# Binder interface notes: a RimI-like acetylase from Bacteroidota

A valine on a target helix gives this site its character: it is a small, greasy side chain with an isoleucine and a proline close by in sequence, on a surface otherwise crowded with acids. A binder here has to cover the oily strip and also answer the negative charge around it. The target is a ribosomal protein S18 acetylase RimI-like enzyme from Bacteroidota, and the sequence shown may be one domain of it.

Target sequence: MNIRKATPDDIIPLSVLFDAYRVFYKKKSDPEAAQNFLKERITQNDSEILVCETAEGILVGFTQLYPLFSSRRMQKLWLLNDLFVDQEYRGQGLSIQLIDRAKQLVGDTNACGMYLETEKSNFIGNALYPRAGFTHNANSNFYEWNASNY

The binder is a 70-residue minibinder whose two helices make the contacts.

Starting design: GAAERRANPKRRFRRLLRVLERKYRREAARQDGAGGDGEAVMKEFREYASTLRRLHKRFLEDFDAQVAAQ

A model of the two together, with the target as the first chain:
């Protein structure tokens, strides 16, 4: 298994994996929209995408990180926004390997760390992230404002 | 690796479609065995593959245009 940065050559197979990720979260399958979204992120340099690649060149997992900043630390941060492993490849520690590769990105970019958010009901993720070294922040509120209600 | 992905984008795409087809055929067989509709699953695969072929053709055209511009 090879864990590496995605390149533009990966856009089509990555769009299939991203589409499967969205369907897993109850969204309608739309591989064209997935491709357009990913192409724009790569072209605009809006994210870093890490992939799991088999020896046969098949993509079986990914994580997408968005750049942020800590104004108080005057340092870069990364938001670990997406983490997904193909159902047929789960239980092999690939999520941990993807997170470990993301830690290298933090170091390579001189960022101060990573943040993530997950639902309280995501029992798998909430067990995974502490094992991966994330600290739970119970003292902060998360607020949303949705433009569609305006 | 990276050299193979750049040198053989059509081969990589055919491999992707074969992997997807195998996944859909397993799901179709499971649906048929459980009283579902395996042909509906395979119709979904054919539509999905058709979309991917169109997207891949456009990807190859965009890649060729970028190379020519450099």
């Amino acid at each position: 298994m090879n864990i590496r940065k995605a390149t533009p050559d990966d856009i089509i197979p990555l769009s299939v994996l991203f589409d499967a990720y969205r369907v897993f979260y109850k969204k309608k399958s739309d591989p064209e929209a997935a491709q357009n979204f990913l192409k724009e992120r790569i072209t605009q340099n809006d994210s870093e995408i890490l992939v799991c690649e088999t020896a046969e060149g098949i993509l079986v997992g990914f994580t997408q990180l968005y750049p942020l900043f800590s104004s108080r630390r005057m340092q870069k941060l990364w938001l670990l926004n997406d983490l997904f492993v193909d159902q047929e490849y789960r239980g092999q520690g690939l999520s941990i390997q993807l997170i470990d590769r993301a830690k290298q990105l933090v170091g390579d970019t001189n960022a101060c760390g990573m943040y993530l958010e997950t639902e309280k009901s995501n029992f798998i993720g909430n067990a995974l992230y502490p094992r991966a070294g994330f600290t739970h922040n119970a003292n902060s509120n998360f607020y949303e404002w949705n433009a569609s209600n305006y | 690796g990276a050299a193979e992905r750049r040198a053989n984008p059509k081969r990589r795409f055919r491999r992707l479609l074969r992997v997807l087809e195998r996944k859909y055929r397993r799901e179709a067989a499971r649906q048929d065995g459980a009283g579902g509709d395996g042909e509906a699953v395979m119709k979904e695969f054919r539509e999905y593959a058709s979309t991917l072929r169109r997207l891949h053709k456009r990807f190859l055209e965009d890649f060729d245009a970028q190379v020519a511009a450099q």

Structures and binding effects alike are computed by a structure prediction model, not measured. Whether any of these designs really binds is unknown.

The valine is V16, with I12 and P13 beside it. The acids include D9, D10, D19, E32, E53, D86 and E88. In the starting design, binder helix 1 lays F13, L16 and L20 along the oily strip and points arginines and K23 at acids. Helix 2 adds Y48, L52, L55 and F59, plus charged residues at its edge. Each variant is compared with the parent sequence, which is the starting design until a variant is predicted to beat it.

## R to N at position 12, with Y to L at position 48

In the parent sequence, R12 forms salt bridges with target D10 and E53 and hydrogen-bonds to the backbone of D9. Y48 hydrogen-bonds to D19 and packs against P31. Predicted affinity of the binder for the target following the two substitutions, with the parent sequence as reference, decreases sharply. The model no longer places the binder with confidence, so there are no new contacts to read. Both changes remove polar partners for acids, which probably hurts, but the pair can't be separated.

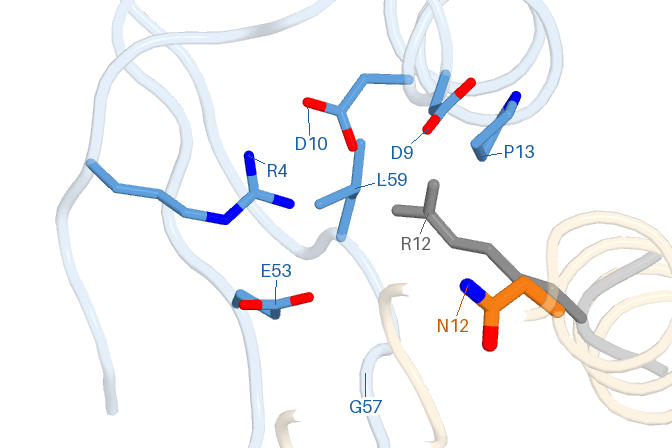
R to N at position 12, near target R4, D9, D10, P13, E53, G57 and L59; old side chain gray, new one orange, target residues blue. Here and below, any dashes link polar atoms that lie close in one sampled model; the text counts only contacts that most of the models share.

## F to V at position 13, with Y to E at position 48

F13 packs on target I12, and Y48 holds D19 and P31 as before. The pair is likely, relative to the parent sequence, strongly detrimental to binding the target, according to the model. Again no trustworthy placement emerges. E48 would bring a negative charge towards D19, a plausible source of repulsion, while V13 offers less surface to I12. The share of each is unknown.

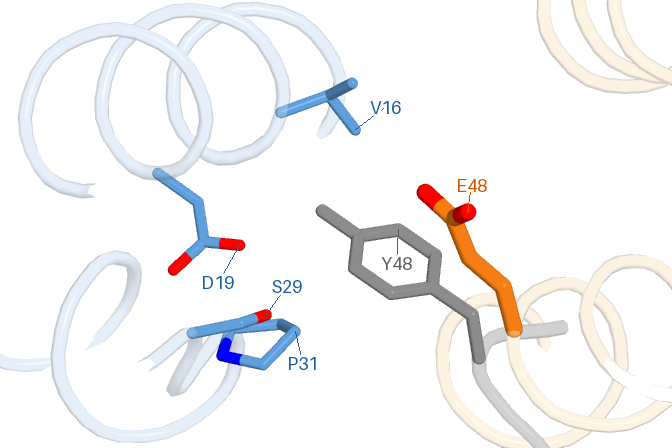
Y to E at position 48, with target V16, D19, S29 and P31.

## L to I at position 16, with L to A at position 20

L16 touches target I12, P13 and V16, and L20 also rests on V16. Judged against the parent sequence, this double substitution confers greatly diminished predicted binding to the target. The binder's position is too uncertain for contacts to be read. Alanine is much smaller than leucine, so lost coverage of V16 is a reasonable suspicion, though the effect of I16 isn't isolated.

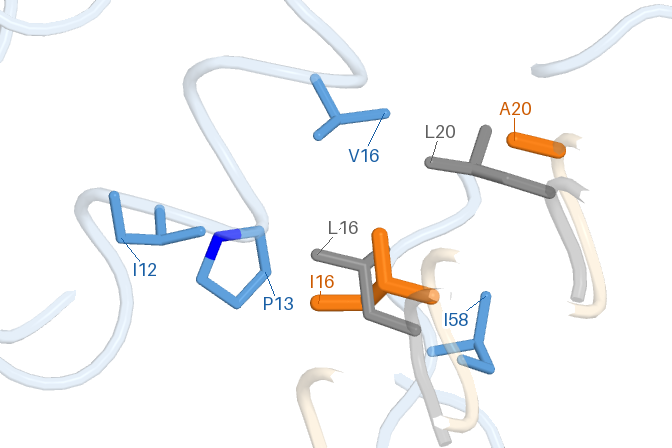
L to I at position 16 and L to A at position 20, with target I12, P13, V16 and I58.

## G to S at position 1, with T to K at position 51

G1 has no lasting contact with the target, and T51 only grazes P31. Flag on the pair: predicted no-op for affinity, or close to it. S1 stays free of the target and K51 still only grazes P31. L16 loses its contact with I12, at no visible cost. Little was at stake at either position, which probably explains the result. The parent sequence is kept.

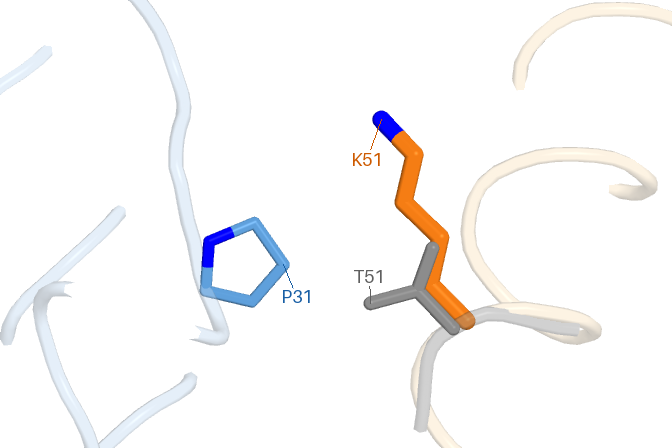
T to K at position 51, with target P31.

## Y to A at position 48, with R to N at position 54

Y48 bonds to D19 and covers P31; R54 forms a salt bridge with target E32. Predicted affinity for the target, with the parent sequence as reference, decreases by a large margin. Neither A48 nor N54 keeps a steady contact, and L16, L20 and K23 each lose one too. The likely reason is the combined loss of a polar aromatic and a positive charge, in unknown proportion.

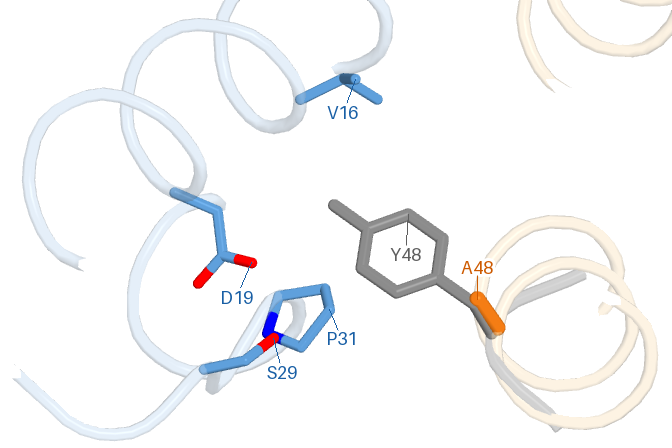
Y to A at position 48, with target V16, D19, S29 and P31.

## Y to E at position 48, with T to V at position 51

Y48 is as above, and T51 merely brushes P31. The two substitutions are likely, relative to the parent sequence, highly detrimental to binding in the model. E48 now sits near D19, like charge facing like, and V51 still only brushes P31. R6 gains a contact with D9, but L20 loses V16 and K23 loses its salt bridge with E88. Repulsion at D19 is the probable main problem.

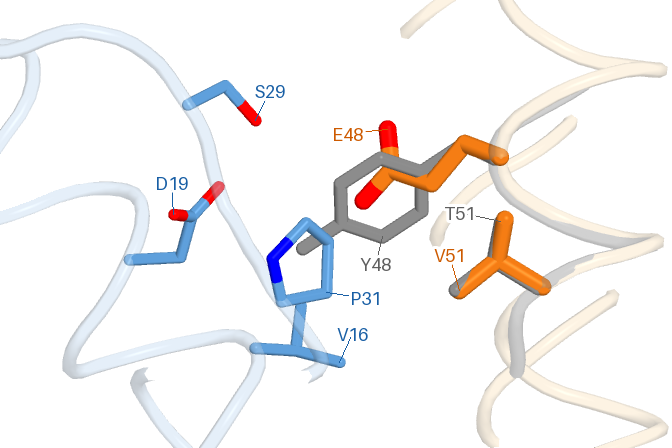
Y to E at position 48 and T to V at position 51, with target V16, D19, S29 and P31.

## L to F at position 16

L16 lies against target I12, P13 and V16. Judged against the parent sequence, F16 confers diminished predicted binding to the target. It reaches the same three residues, Y48 gains V16, and R58 gains a hydrogen bond to N36. In exchange, R15 loses I58, L20 loses V16 and K23 loses its bridge to E88. The larger ring may disturb its neighbors, since its own contacts are intact.

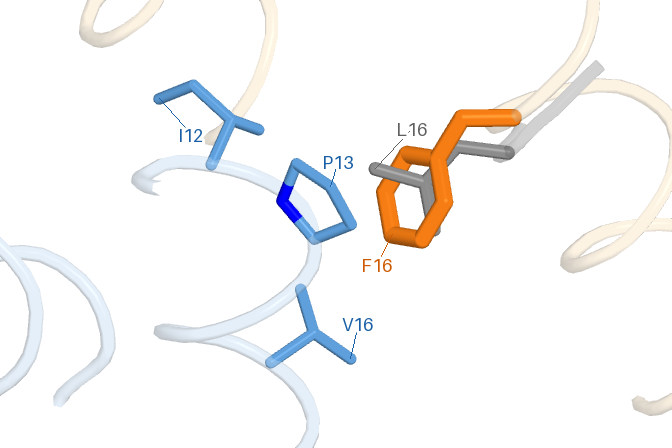
L to F at position 16, with target I12, P13 and V16.

## R to E at position 15

R15 hydrogen-bonds to the backbone of target E56 and packs on I58. Flag on R to E: predicted no-op for affinity, roughly speaking. E15 keeps I58 and gives up the hydrogen bond. A full charge reversal that changes so little suggests that the charge at this position carries little weight. The parent sequence again stands.

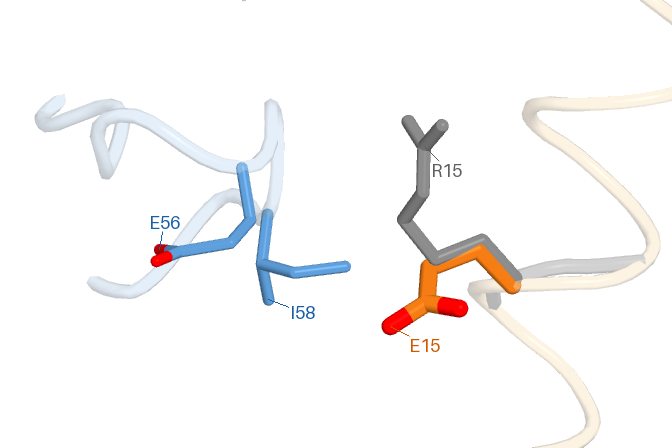
R to E at position 15, with target E56 and I58.

## Y to F at position 48

This substitution removes only the hydroxyl of Y48, whose contacts are D19 and P31. Predicted affinity for the target, with the parent sequence as reference, decreases sharply. F48 keeps P31 and even adds V16, but the hydrogen bond to D19 is gone, as are L16's contact with I12 and K23's bridge to E88. With the ring retained, the missing hydroxyl is the likeliest cause.

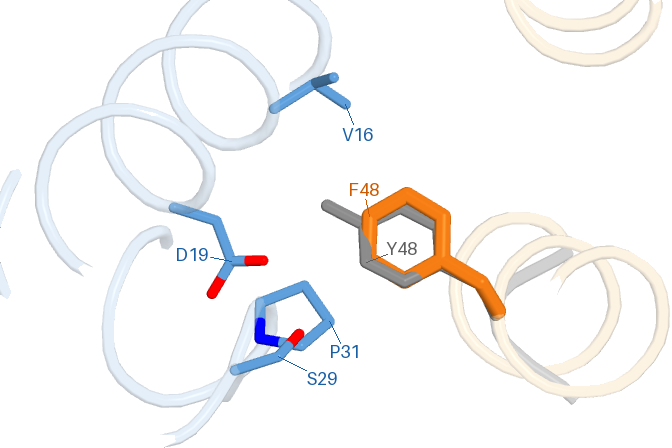
Y to F at position 48, with target V16, D19, S29 and P31.

## H to L at position 56, with D to Q at position 62

H56 only skims target I12, while D62 forms a salt bridge with K39. The pair is likely, relative to the parent sequence, very detrimental to binding, as modelled. L56 still only skims I12, and Q62 replaces the salt bridge with a hydrogen bond to K39. L52 gains P31, but L16 loses I12 and K23 loses its packing on E88. Losing the negative charge opposite K39 may matter; the pairing leaves that open.

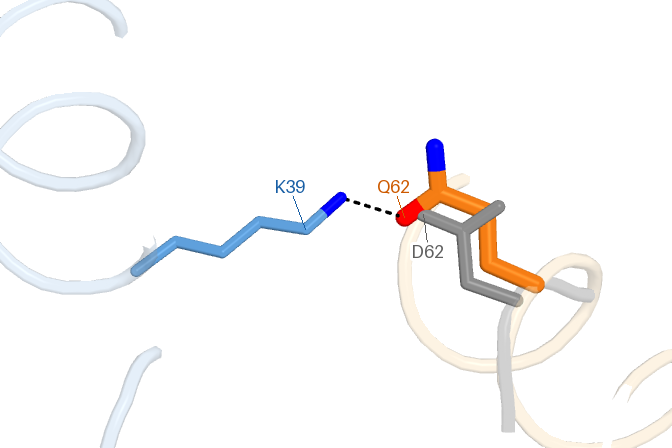
D to Q at position 62, with target K39.

## V to Y at position 19, with R to K at position 58

V19 packs on target I58, and R58 forms a salt bridge with E32. Judged against the parent sequence, the pair confers improved predicted binding to the target, so both substitutions are carried forward. Y19 keeps I58, adds Y89 and hydrogen-bonds to D86. K58 has no steady contact. Elsewhere, R12 gains the backbone of G57 and Y48 gains V16, while R15 loses I58 and L16 loses I12 and V16. The new contacts point to Y19 as the probable source, without proving it.

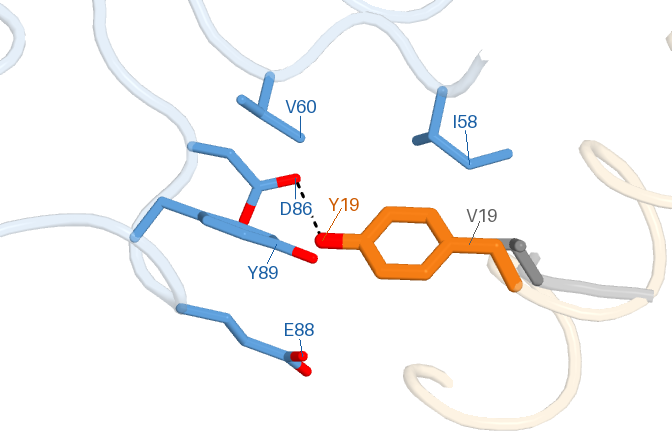
V to Y at position 19, with target I58, V60, D86, E88 and Y89.

## H to F at position 56

In the new parent sequence H56 still just skims I12. Flag on H to F: predicted no-op for affinity. F56 touches I12 equally lightly, and nothing else shifts. A position this marginal probably has little to gain from a larger, greasier side chain.

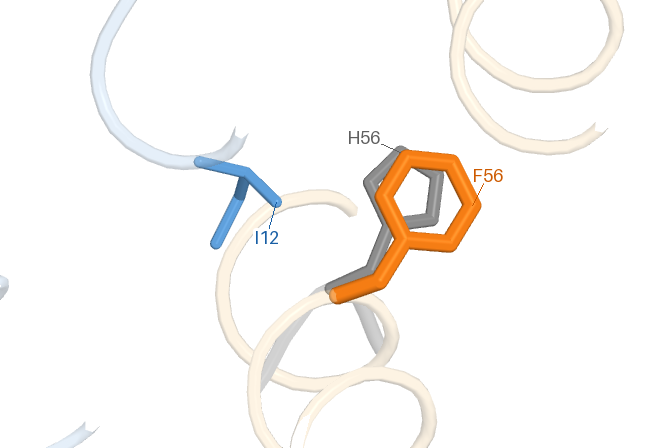
H to F at position 56, with target I12.

## Y to M at position 48, with L to H at position 55

Y48 now touches V16 and P31 and bonds to D19; L55 packs on E32 and Q35. Predicted affinity for the target, with the parent sequence as reference, decreases by a large margin. M48 keeps only P31. H55 actually gains, adding I12 and a hydrogen bond to Q35, while R12 loses the backbone of G57. Losing the D19 bond again fits the drop, though H55 isn't cleared.

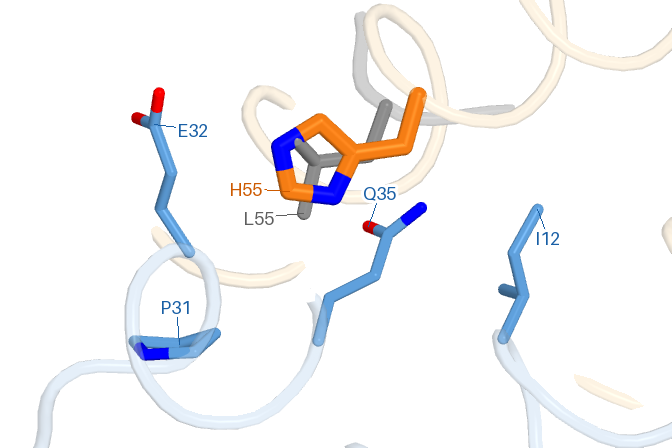
L to H at position 55, with target I12, P31, E32 and Q35.

## F to I at position 13, with L to V at position 52

F13 packs on I12 and L52 on V16. The pair is likely, relative to the parent sequence, about neutral for binding in the model. I13 keeps I12 and adds P13 of the target; V52 keeps V16. R6, R12 and L16 each pick up a contact as well. Oily side chains replace oily ones here, which probably explains the tolerance.

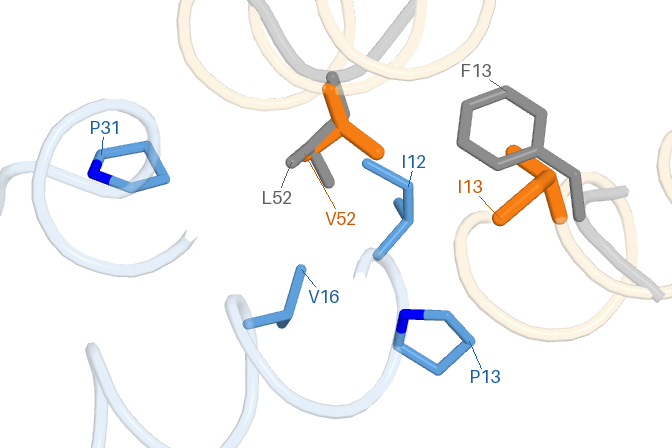
F to I at position 13 and L to V at position 52, with target I12, P13, V16 and P31.

## Y to V at position 19, with K to R at position 23

Y19 touches I58 and Y89 and bonds to D86; K23 bridges to D86 and packs on E88. Judged against the parent sequence, the pair confers diminished predicted binding to the target. V19 retains only I58, and Y48 loses V16. R23 keeps its contacts and adds a salt bridge to E88, so the lost tyrosine is the likelier culprit.

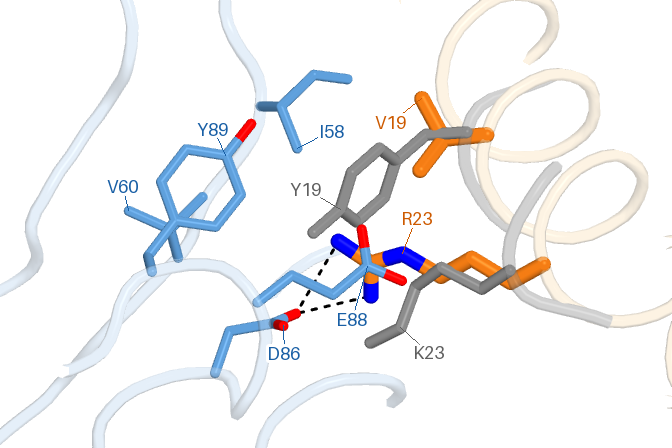
Y to V at position 19 and K to R at position 23, with target I58, V60, D86, E88 and Y89.

## L to F at position 16, in the new parent sequence

L16 now packs only on target P13. Flag on L to F: predicted affinity loss. F16 gains I12 and V16, and R6 gains D9, yet R12 loses both E53 and the backbone of G57, and Y19 loses Y89. As before, phenylalanine makes good contacts of its own while others disappear, so its size may be the difficulty.

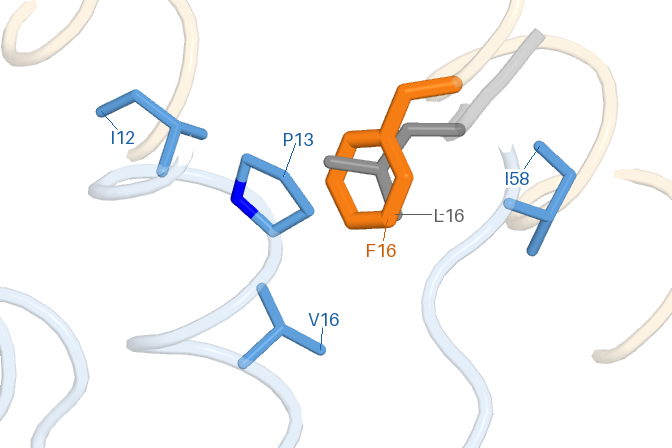
L to F at position 16, with target I12, P13, V16 and I58.

## R to L at position 6, with L to F at position 20

R6 barely reaches target D9, and L20 packs on V16. Predicted affinity for the target, with the parent sequence as reference, decreases. L6 packs on D9, F20 stays on V16, R12 gains a salt bridge with D9, and Y48 gains packing on D19. These contacts don't explain the loss; a missing positive charge near D9 is one possibility.

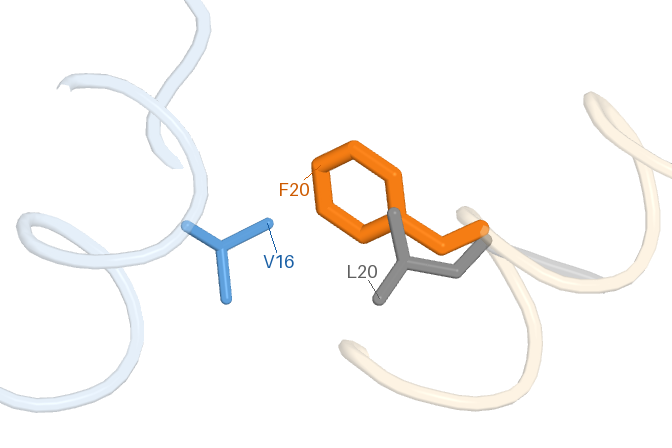
L to F at position 20, with target V16.

## R to H at position 5, with F to S at position 13

R5 forms salt bridges with D10 and E53 despite lying close to the target's own R4, and F13 covers I12. The pair is likely, relative to the parent sequence, detrimental to binding, by the model's estimate. H5 hardly meets D9, and S13 touches nothing steadily. R12 gains packing on D10 but loses E53 and the backbone of G57. Lost charge and lost greasy surface both fit.

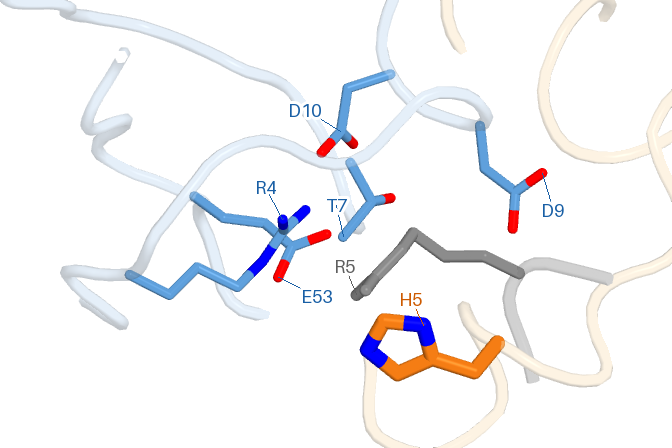
R to H at position 5, with target R4, T7, D9, D10 and E53.

## P to F at position 9

P9 has no steady contact with the target. Judged against the parent sequence, F9 confers improved predicted binding to the target, and it is carried forward. F9 packs on D9, L16 regains V16 and L52 adds P31. R5 gives up E53 and its closeness to R4, and R12 gives up the backbone of D9. The added aromatic surface where none was used probably helps.

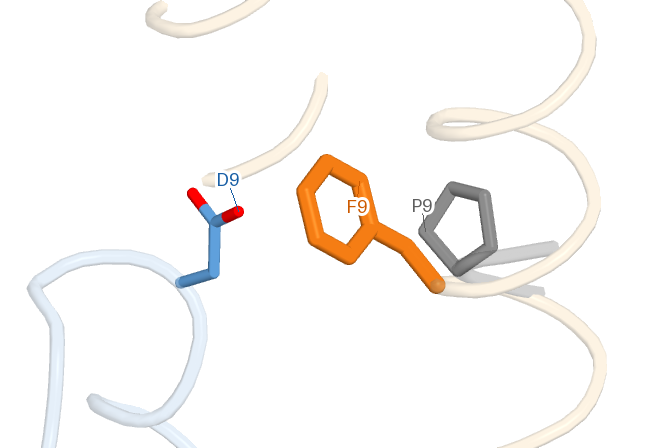
P to F at position 9, with target D9.

## The final design

The best design overall carries F9, Y19 and K58, and its predicted binding is far better than that of the starting design.

Final sequence: GAAERRANFKRRFRRLLRYLERKYRREAARQDGAGGDGEAVMKEFREYASTLRRLHKKFLEDFDAQVAAQ

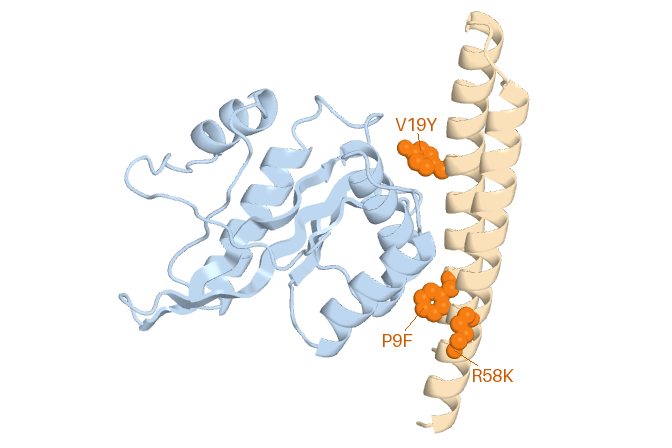
The whole final complex, target pale blue and binder pale orange, with the side chains that differ from the start as orange spheres.

## What this target wants from a binder

The predictions favor a tyrosine at position 48 above all. Every replacement tried there scores far worse, and phenylalanine, tested alone, shows that the ring isn't enough: D19 wants a hydrogen-bonding partner. A glutamate facing it is best avoided.

Over I12, P13 and V16, they favor oily side chains at 13, 16, 20 and 52. Position 13 seems to accept isoleucine, and position 52 valine. Position 16 prefers leucine to phenylalanine in both parent sequences.

Position 19 favors tyrosine, which spans I58, Y89 and D86; gaining it and losing it point the same way, though each time with a companion change. Phenylalanine at 9, tested alone, adds useful surface by D9.

Positive charge at 5, 12, 23, 26 and 54 suits the surrounding acids. Losses at 5, 12 and 54 come with poorer predictions, but always in pairs; 23 tolerates arginine at least in contacts, and 26 is untested. Charge is not needed everywhere: 15 accepts glutamate, and 58 can lose its salt bridge within an improved pair. Positions 1, 51 and 56 offer little leverage.